Biochemist: The target is the bifunctional leucine-rich repeat domain superfamily/leucine-rich repeat/U2 small nuclear ribonucleoprotein A from Babesia duncani, possibly a single domain of it: MKLTLEIISQARQFLDPTGNRTISLRATKDQYDTIDLSGNNIVKLENFPILPGLKTLIVANNKIAKIGADLADNLPNLTSIVLSGNSISKFADLEPIFRLEHLERLAILDNPVVALEDFYYKVIYNKPCLRYMNFAKVSANDVKAANQLFNMAH

The starting design is a 92-residue minibinder: MEENFEKLIKKILKMIKRAGDDIEWIIIFFKDVVNSGDNRAFRELYQLIKQYMKKNKKDDDEIKEFRKLLKIAMEEGDLKEVIREILKKLER

Modelled complex:
Amino acid sequence: MKLTLEIISQARQFLDPTGNRTISLRATKDQYDTIDLSGNNIVKLENFPILPGLKTLIVANNKIAKIGADLADNLPNLTSIVLSGNSISKFADLEPIFRLEHLERLAILDNPVVALEDFYYKVIYNKPCLRYMNFAKVSANDVKAANQLFNMAH
Amino acid sequence: MEENFEKLIKKILKMIKRAGDDIEWIIIFFKDVVNSGDNRAFRELYQLIKQYMKKNKKDDDEIKEFRKLLKIAMEEGDLKEVIREILKKLER
């Protein structure tokens, strides 16, 4: 079952103390394998309940600049995430994404961070288990190239 | 014109089928771009198909021809209808 904007429109929205818009899903039961929150002006990706059944999170076209450190704890079995069309500007802010143990698919088109030199290979270096970076398959040669580019241990 | 767009859709679907990619992930791509502005939809669809063409060892001239067809579709206001038709055939 897929959670849609129509279902979430009844979810509580609020501004956090810094003025950032937040959507709370704490009352959501773990009955969804996909959550789509696209186009909701989310600024920080946080406050998920524990959802072991969730496989796919779509948060395209928000204002996400920061990702909560507990994302992997709350979404332990997430395999696909779509962050396209957000405001992530620093590579370090992707660290919570790299902690997703089962992540296979990451889409992150149209974020400021993609302008970083060698961004494609830097993501692959940090998450070599990815099967798809954006919508291109990650090959064994891509992993080898990333290791050659960023490996500092001789 | 309509003939050219139908040919374009068939080419895109054939390349997706040959790649053997995760169809559910590719469906997510088309849903994302159909809800975007025309310039973003053009750019992202071109980048996806360019990747497929390069993996199938198509030369730069074939890739440029494909880009021209996508540009025409965008300029004539038909790009999102092309994307919707692809999405429809992928979801069946």

How does it sit?

Structural biologist: Every structure and binding outcome here is computed, not measured. Binder helix 2 lays Trp25 across the target's strands and Phe29 against target Phe135. Around them, binder Asp21 and Asp22 form salt bridges with target Lys137 and Arg105 respectively, while binder Arg40 and Arg43 pair with target Asp110.

Biochemist: With that as the reference, what does the binder replacement p.Gly20Arg do? This loop glycine has no steady target contact.

Structural biologist: The candidate is expected to be a weaker binder. Arginine finds no partner either, so the loop may need glycine's backbone freedom.

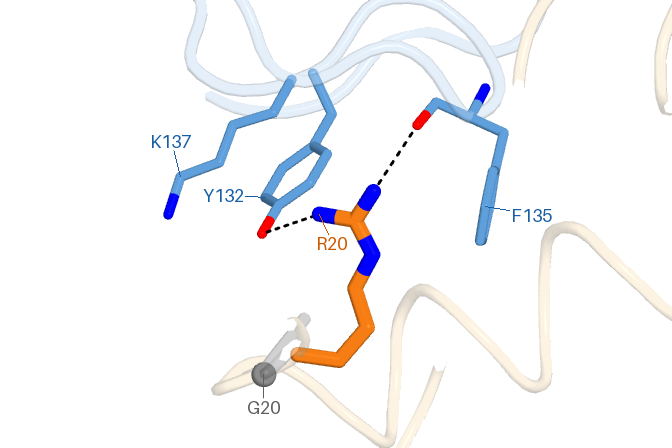
Binder p.Gly20Arg near target Tyr132, Phe135 and Lys137, with the old residue gray, the new one orange and target residues blue. These views use one predicted model apiece and draw its polar contacts as dashes; some don't hold up in repeat predictions, and the text doesn't count them.

Biochemist: And p.Asn35Glu with p.Glu44Met? Binder Asn35 has no lasting contact, while Glu44, in helix 3, rests on target Leu109 near target Asp110.

Structural biologist: A much stronger binder is expected, and it becomes the reference. The pose shifts, Glu35 stays unengaged, and Met44 lies against target Ser84 and Asp110. Relieving repulsion between two acids plausibly helps, but neither replacement is tried alone.

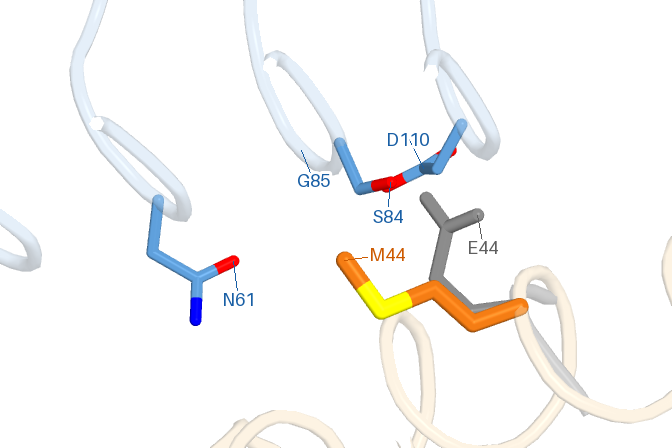
Binder p.Glu44Met near target Ser84 and Asp110, with the old binder laid onto the new pose.

Biochemist: What about p.Asp32Val? This helix 2 aspartate only grazes target Ala60, Asn61 and Val82.

Structural biologist: It is expected to be a stronger binder and is carried forward. Valine nestles against target Ala60 and Val82, and binder Met15, Ile16 and Ala19 now reach target Phe135. The nonpolar patch probably suits valine better than a charge that prefers water.

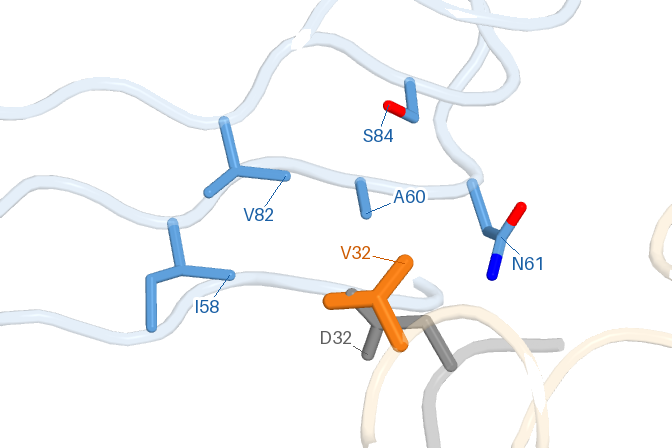
Binder p.Asp32Val near target Ala60, Asn61 and Val82.

Biochemist: Binder Glu6, in helix 1, doesn't engage the target. Does p.Glu6Ser matter?

Structural biologist: Predicted binding is about the same, so the reference stays. Serine is likewise out of reach of the target.

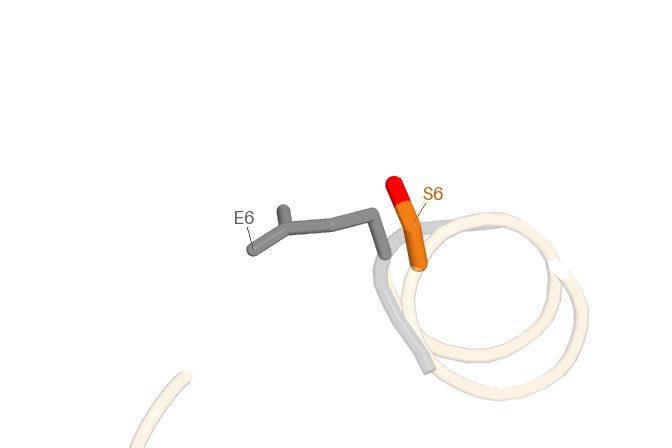
Binder p.Glu6Ser, with no target residue close enough to draw.

Biochemist: How about p.Ser36Leu, where the helix 2 serine hydrogen-bonds to target Asn61?

Structural biologist: Expect a much weaker binder. Leucine touches that asparagine but has no hydroxyl to bond with it, which is the likely cost.

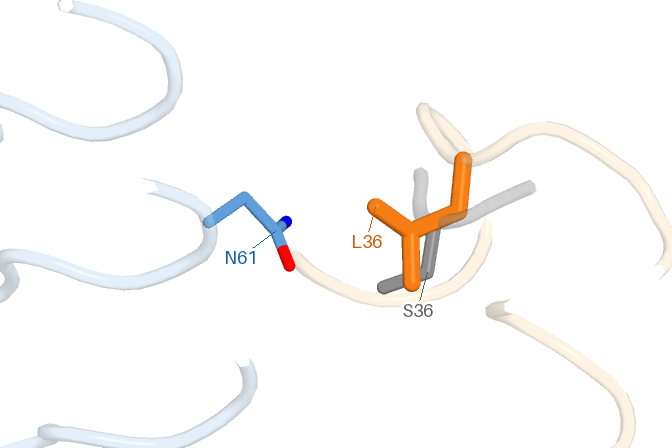
Binder p.Ser36Leu beside target Asn61.

Biochemist: And p.Lys31Tyr with p.Lys55Trp? Binder Lys31 has no steady partner, while Lys55, in helix 3, bonds to the backbone of target Lys137 and pairs with target Asp142.

Structural biologist: This candidate is expected to be a far weaker binder. It cannot be placed reliably on the target, so its contacts are unknown. Losing the salt bridge may matter, but either replacement could be responsible.

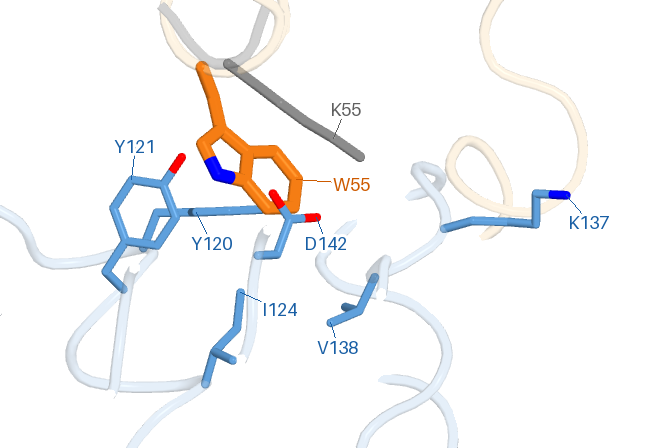
Binder p.Lys55Trp near target Lys137 and Asp142, with the candidate laid onto the earlier design's pose.

Biochemist: What of p.Ala19Asp? This helix 1 alanine touches target Phe135 and Ala136 and shares a backbone hydrogen bond with target Lys137.

Structural biologist: That is expected to give a stronger binder, our new reference. Aspartate keeps the backbone bond and the contact with target Ala136, while binder Asp21 regains its packing against target Tyr132. An acid near that lysine may be favorable, though no new salt bridge appears.

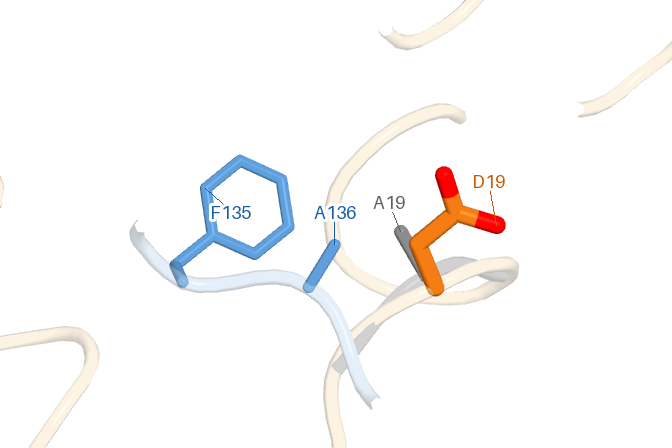
Binder p.Ala19Asp near target Phe135 and Ala136.

Biochemist: Binder Trp25 covers target Ser80, Val82, Arg105, Leu106, Ala107 and Tyr132, and bonds to the backbone of target Asn134. What happens with p.Trp25Phe?

Structural biologist: A much weaker binder is expected. Phenylalanine picks up target Phe135 but loses target Leu106, Tyr132 and the hydrogen bond. The site seems to need tryptophan's breadth and its ring NH.

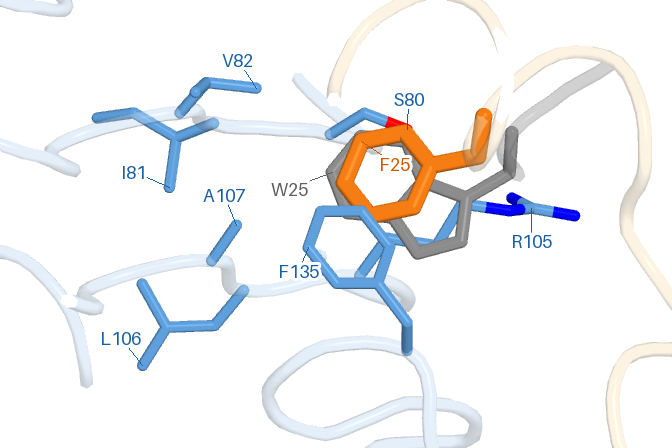
Binder p.Trp25Phe near target Val82, Arg105, Leu106 and Phe135.

Biochemist: And p.Glu2Ser with p.Gln51Ile? Binder Glu2 has no regular contact. Gln51, in helix 3, touches target Tyr120 and hydrogen-bonds to target Asn134 and the backbone of target Met133.

Structural biologist: Expected binding hardly changes, and the reference stands. Ser2 stays free, and Ile51 leans on target Tyr120 and Asn134 without the hydrogen bonds. A salt bridge gained between binder Asp21 and target Arg105 may compensate. Binder Met15 and Ile16 also leave target Phe135, so losing those contacts need not be costly.

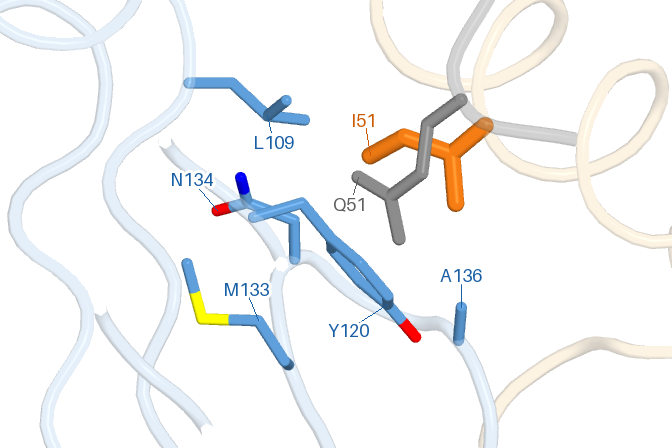
Binder p.Gln51Ile near target Tyr120, Met133 and Asn134.

Biochemist: What does p.Phe29Gly do? The ring sits among target Ala107, Leu109, Asn134 and Phe135.

Structural biologist: The result is expected to be a much weaker binder. Glycine merely brushes target Phe135, probably leaving a cavity, and its flexibility may also unsettle helix 2.

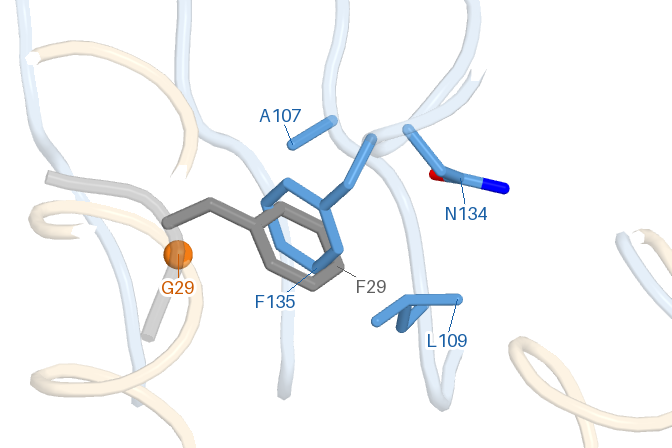
Binder p.Phe29Gly near target Ala107, Leu109, Asn134 and Phe135.

Biochemist: How does p.Leu48Phe fare? This helix 3 leucine meets target Leu109 and Phe135.

Structural biologist: We expect a weaker binder. The ring keeps target Phe135 but loses target Leu109, suggesting that a branched side chain fits here better than a larger, flat one.

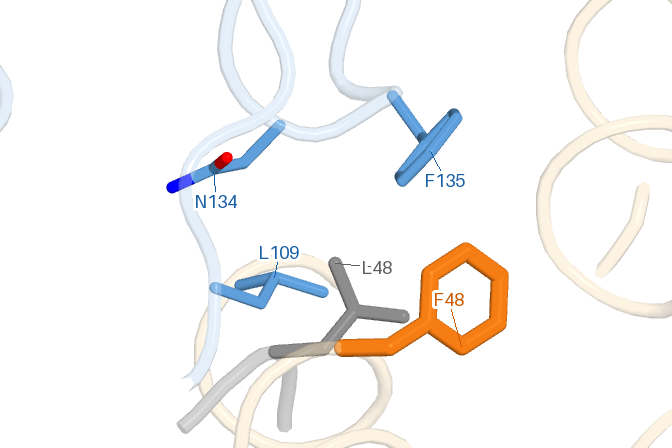
Binder p.Leu48Phe near target Leu109 and Phe135.

Biochemist: Consider p.Asp21Glu with p.Arg40Leu. Binder Asp21 hydrogen-bonds to target Tyr132 and pairs with target Lys137, while Arg40, in helix 3, now bonds to target Asn61. What follows?

Structural biologist: Together they are expected to make a far weaker binder. Glu21 switches its salt bridge to target Arg105 and its hydrogen bond to the backbone of target Phe135. Leu40 abandons target Asn61 and lies against target Asp110. The lost polar links probably outweigh the new ones, but the two effects cannot be separated.

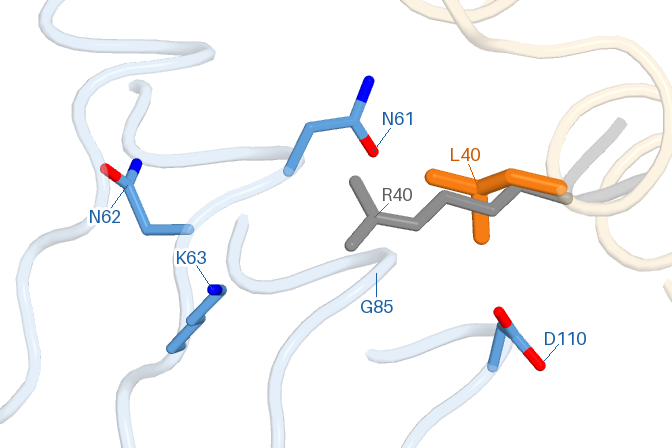
Binder p.Arg40Leu near target Asn61 and Asp110.

Biochemist: Suppose p.Phe29Gly comes with p.Gln51Leu, changing both the ring by target Leu109 and the glutamine bonded to target Met133 and Asn134?

Structural biologist: It is expected to be a weaker binder than the reference. Gly29 again scarcely reaches target Phe135, while Leu51 contacts target Tyr120 and Ala136. The setback is smaller than with glycine alone, so leucine's packing may recover some ground.

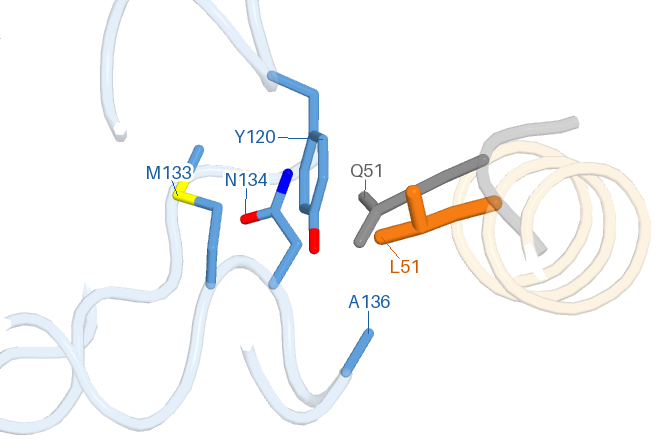
Binder p.Gln51Leu near target Tyr120 and Ala136.

Biochemist: And p.Trp25Phe with p.Leu48Phe, changing the tryptophan on the target's strands and the leucine on target Leu109 and Phe135?

Structural biologist: That pair is expected to yield a much weaker binder. Both new rings touch target Phe135, but the bond to target Asn134 and the leucine's contact with target Leu109 are gone. Neither replacement appears to repair the other's defect.

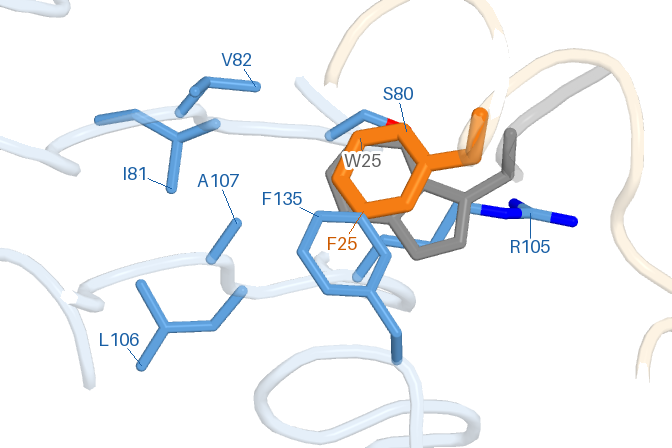
Binder p.Trp25Phe near target Val82, Arg105, Ala107 and Phe135.

Biochemist: What about p.Lys88Arg, in helix 5, away from the target?

Structural biologist: A weaker binder is expected. Arginine makes no target contact either. Contacts rearrange around binder residues 19 to 22, but they don't explain how so distant a replacement acts.

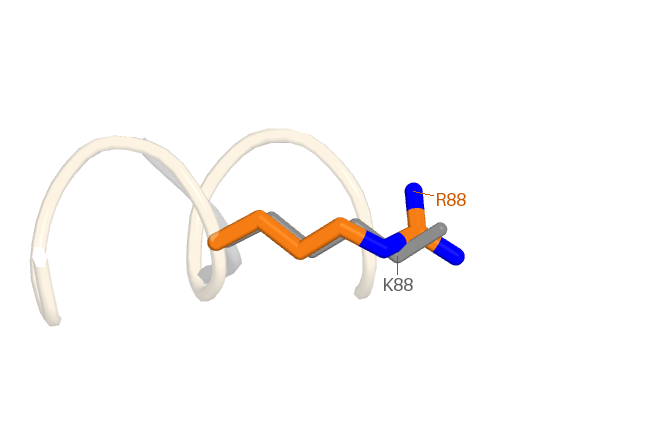
Binder p.Lys88Arg, with no target residue close enough to draw.

Biochemist: The binder's loop residue Asp22 pairs with target Arg105 and touches target Tyr132. How does p.Asp22Glu do?

Structural biologist: It is expected to be a much weaker binder. Glutamate keeps the tyrosine contact but loses the salt bridge, and the pose shifts, bringing binder Asp38 near the like-charged target Asp110. Side-chain length apparently matters even with the charge preserved.

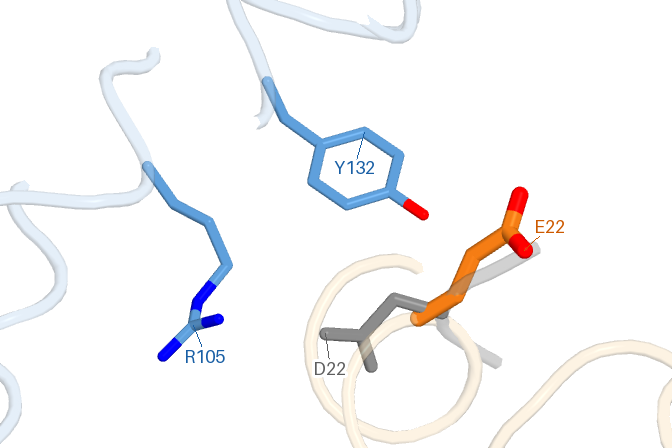
Binder p.Asp22Glu near target Arg105 and Tyr132.

Biochemist: And p.Phe29Met, at the ring lying on target Ala107, Leu109, Asn134 and Phe135?

Structural biologist: Expect a far weaker binder. Methionine retains those partners except target Leu109. A flexible chain probably fills this space less well than a rigid ring.

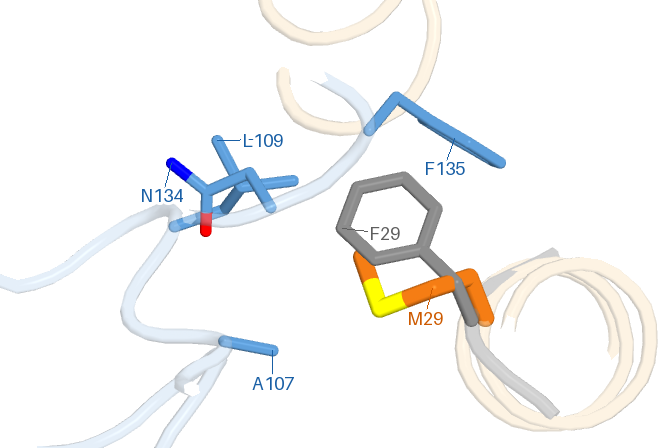
Binder p.Phe29Met near target Ala107, Leu109, Asn134 and Phe135.

Biochemist: What does p.Phe29Tyr do among those same neighbors?

Structural biologist: This too is expected to be a much weaker binder. Tyrosine holds target Leu109 and Phe135 but loses target Ala107 and Asn134. Its hydroxyl may be hard to bury, displacing the ring.

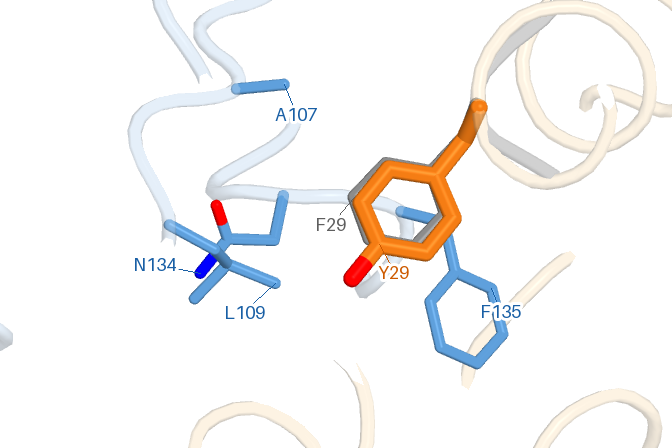
Binder p.Phe29Tyr near target Ala107, Leu109, Asn134 and Phe135.

Biochemist: Which design comes out best overall?

Structural biologist: The one carrying p.Ala19Asp, p.Asp32Val, p.Asn35Glu and p.Glu44Met. It is expected to be a much stronger binder than the starting design, and its interface is predicted with confidence. Its sequence is: MEENFEKLIKKILKMIKRDGDDIEWIIIFFKVVVESGDNRAFRMLYQLIKQYMKKNKKDDDEIKEFRKLLKIAMEEGDLKEVIREILKKLER

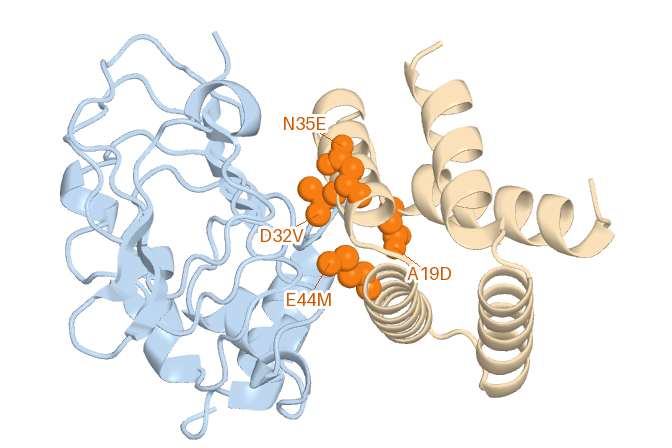
The final complex, with the target pale blue, the binder pale orange and side chains that differ from the start as orange spheres.

Biochemist: So what does this target want from a binder?

Structural biologist: The predictions favor a closely fitted nonpolar core: binder Trp25 across the strands, Phe29 and Leu48 against target Leu109 and Phe135, and Val32 on target Ala60 and Val82. They also favor uncharged Met44 beside target Asp110, though that replacement is only seen together with Glu35.

At the rim, they favor short acids at binder positions 19 and 22, and a small hydrogen-bonding residue at 36. Binder Asp21, Arg40 and Lys55 seem worth keeping, on the less direct evidence of paired replacements, while position 51 appears more tolerant. They argue against shrinking or reshaping the core aromatics, putting a ring at 48, lengthening Asp22, putting arginine in place of the loop's Gly20, or trading hydrogen bonds to target Asn61 for nonpolar bulk.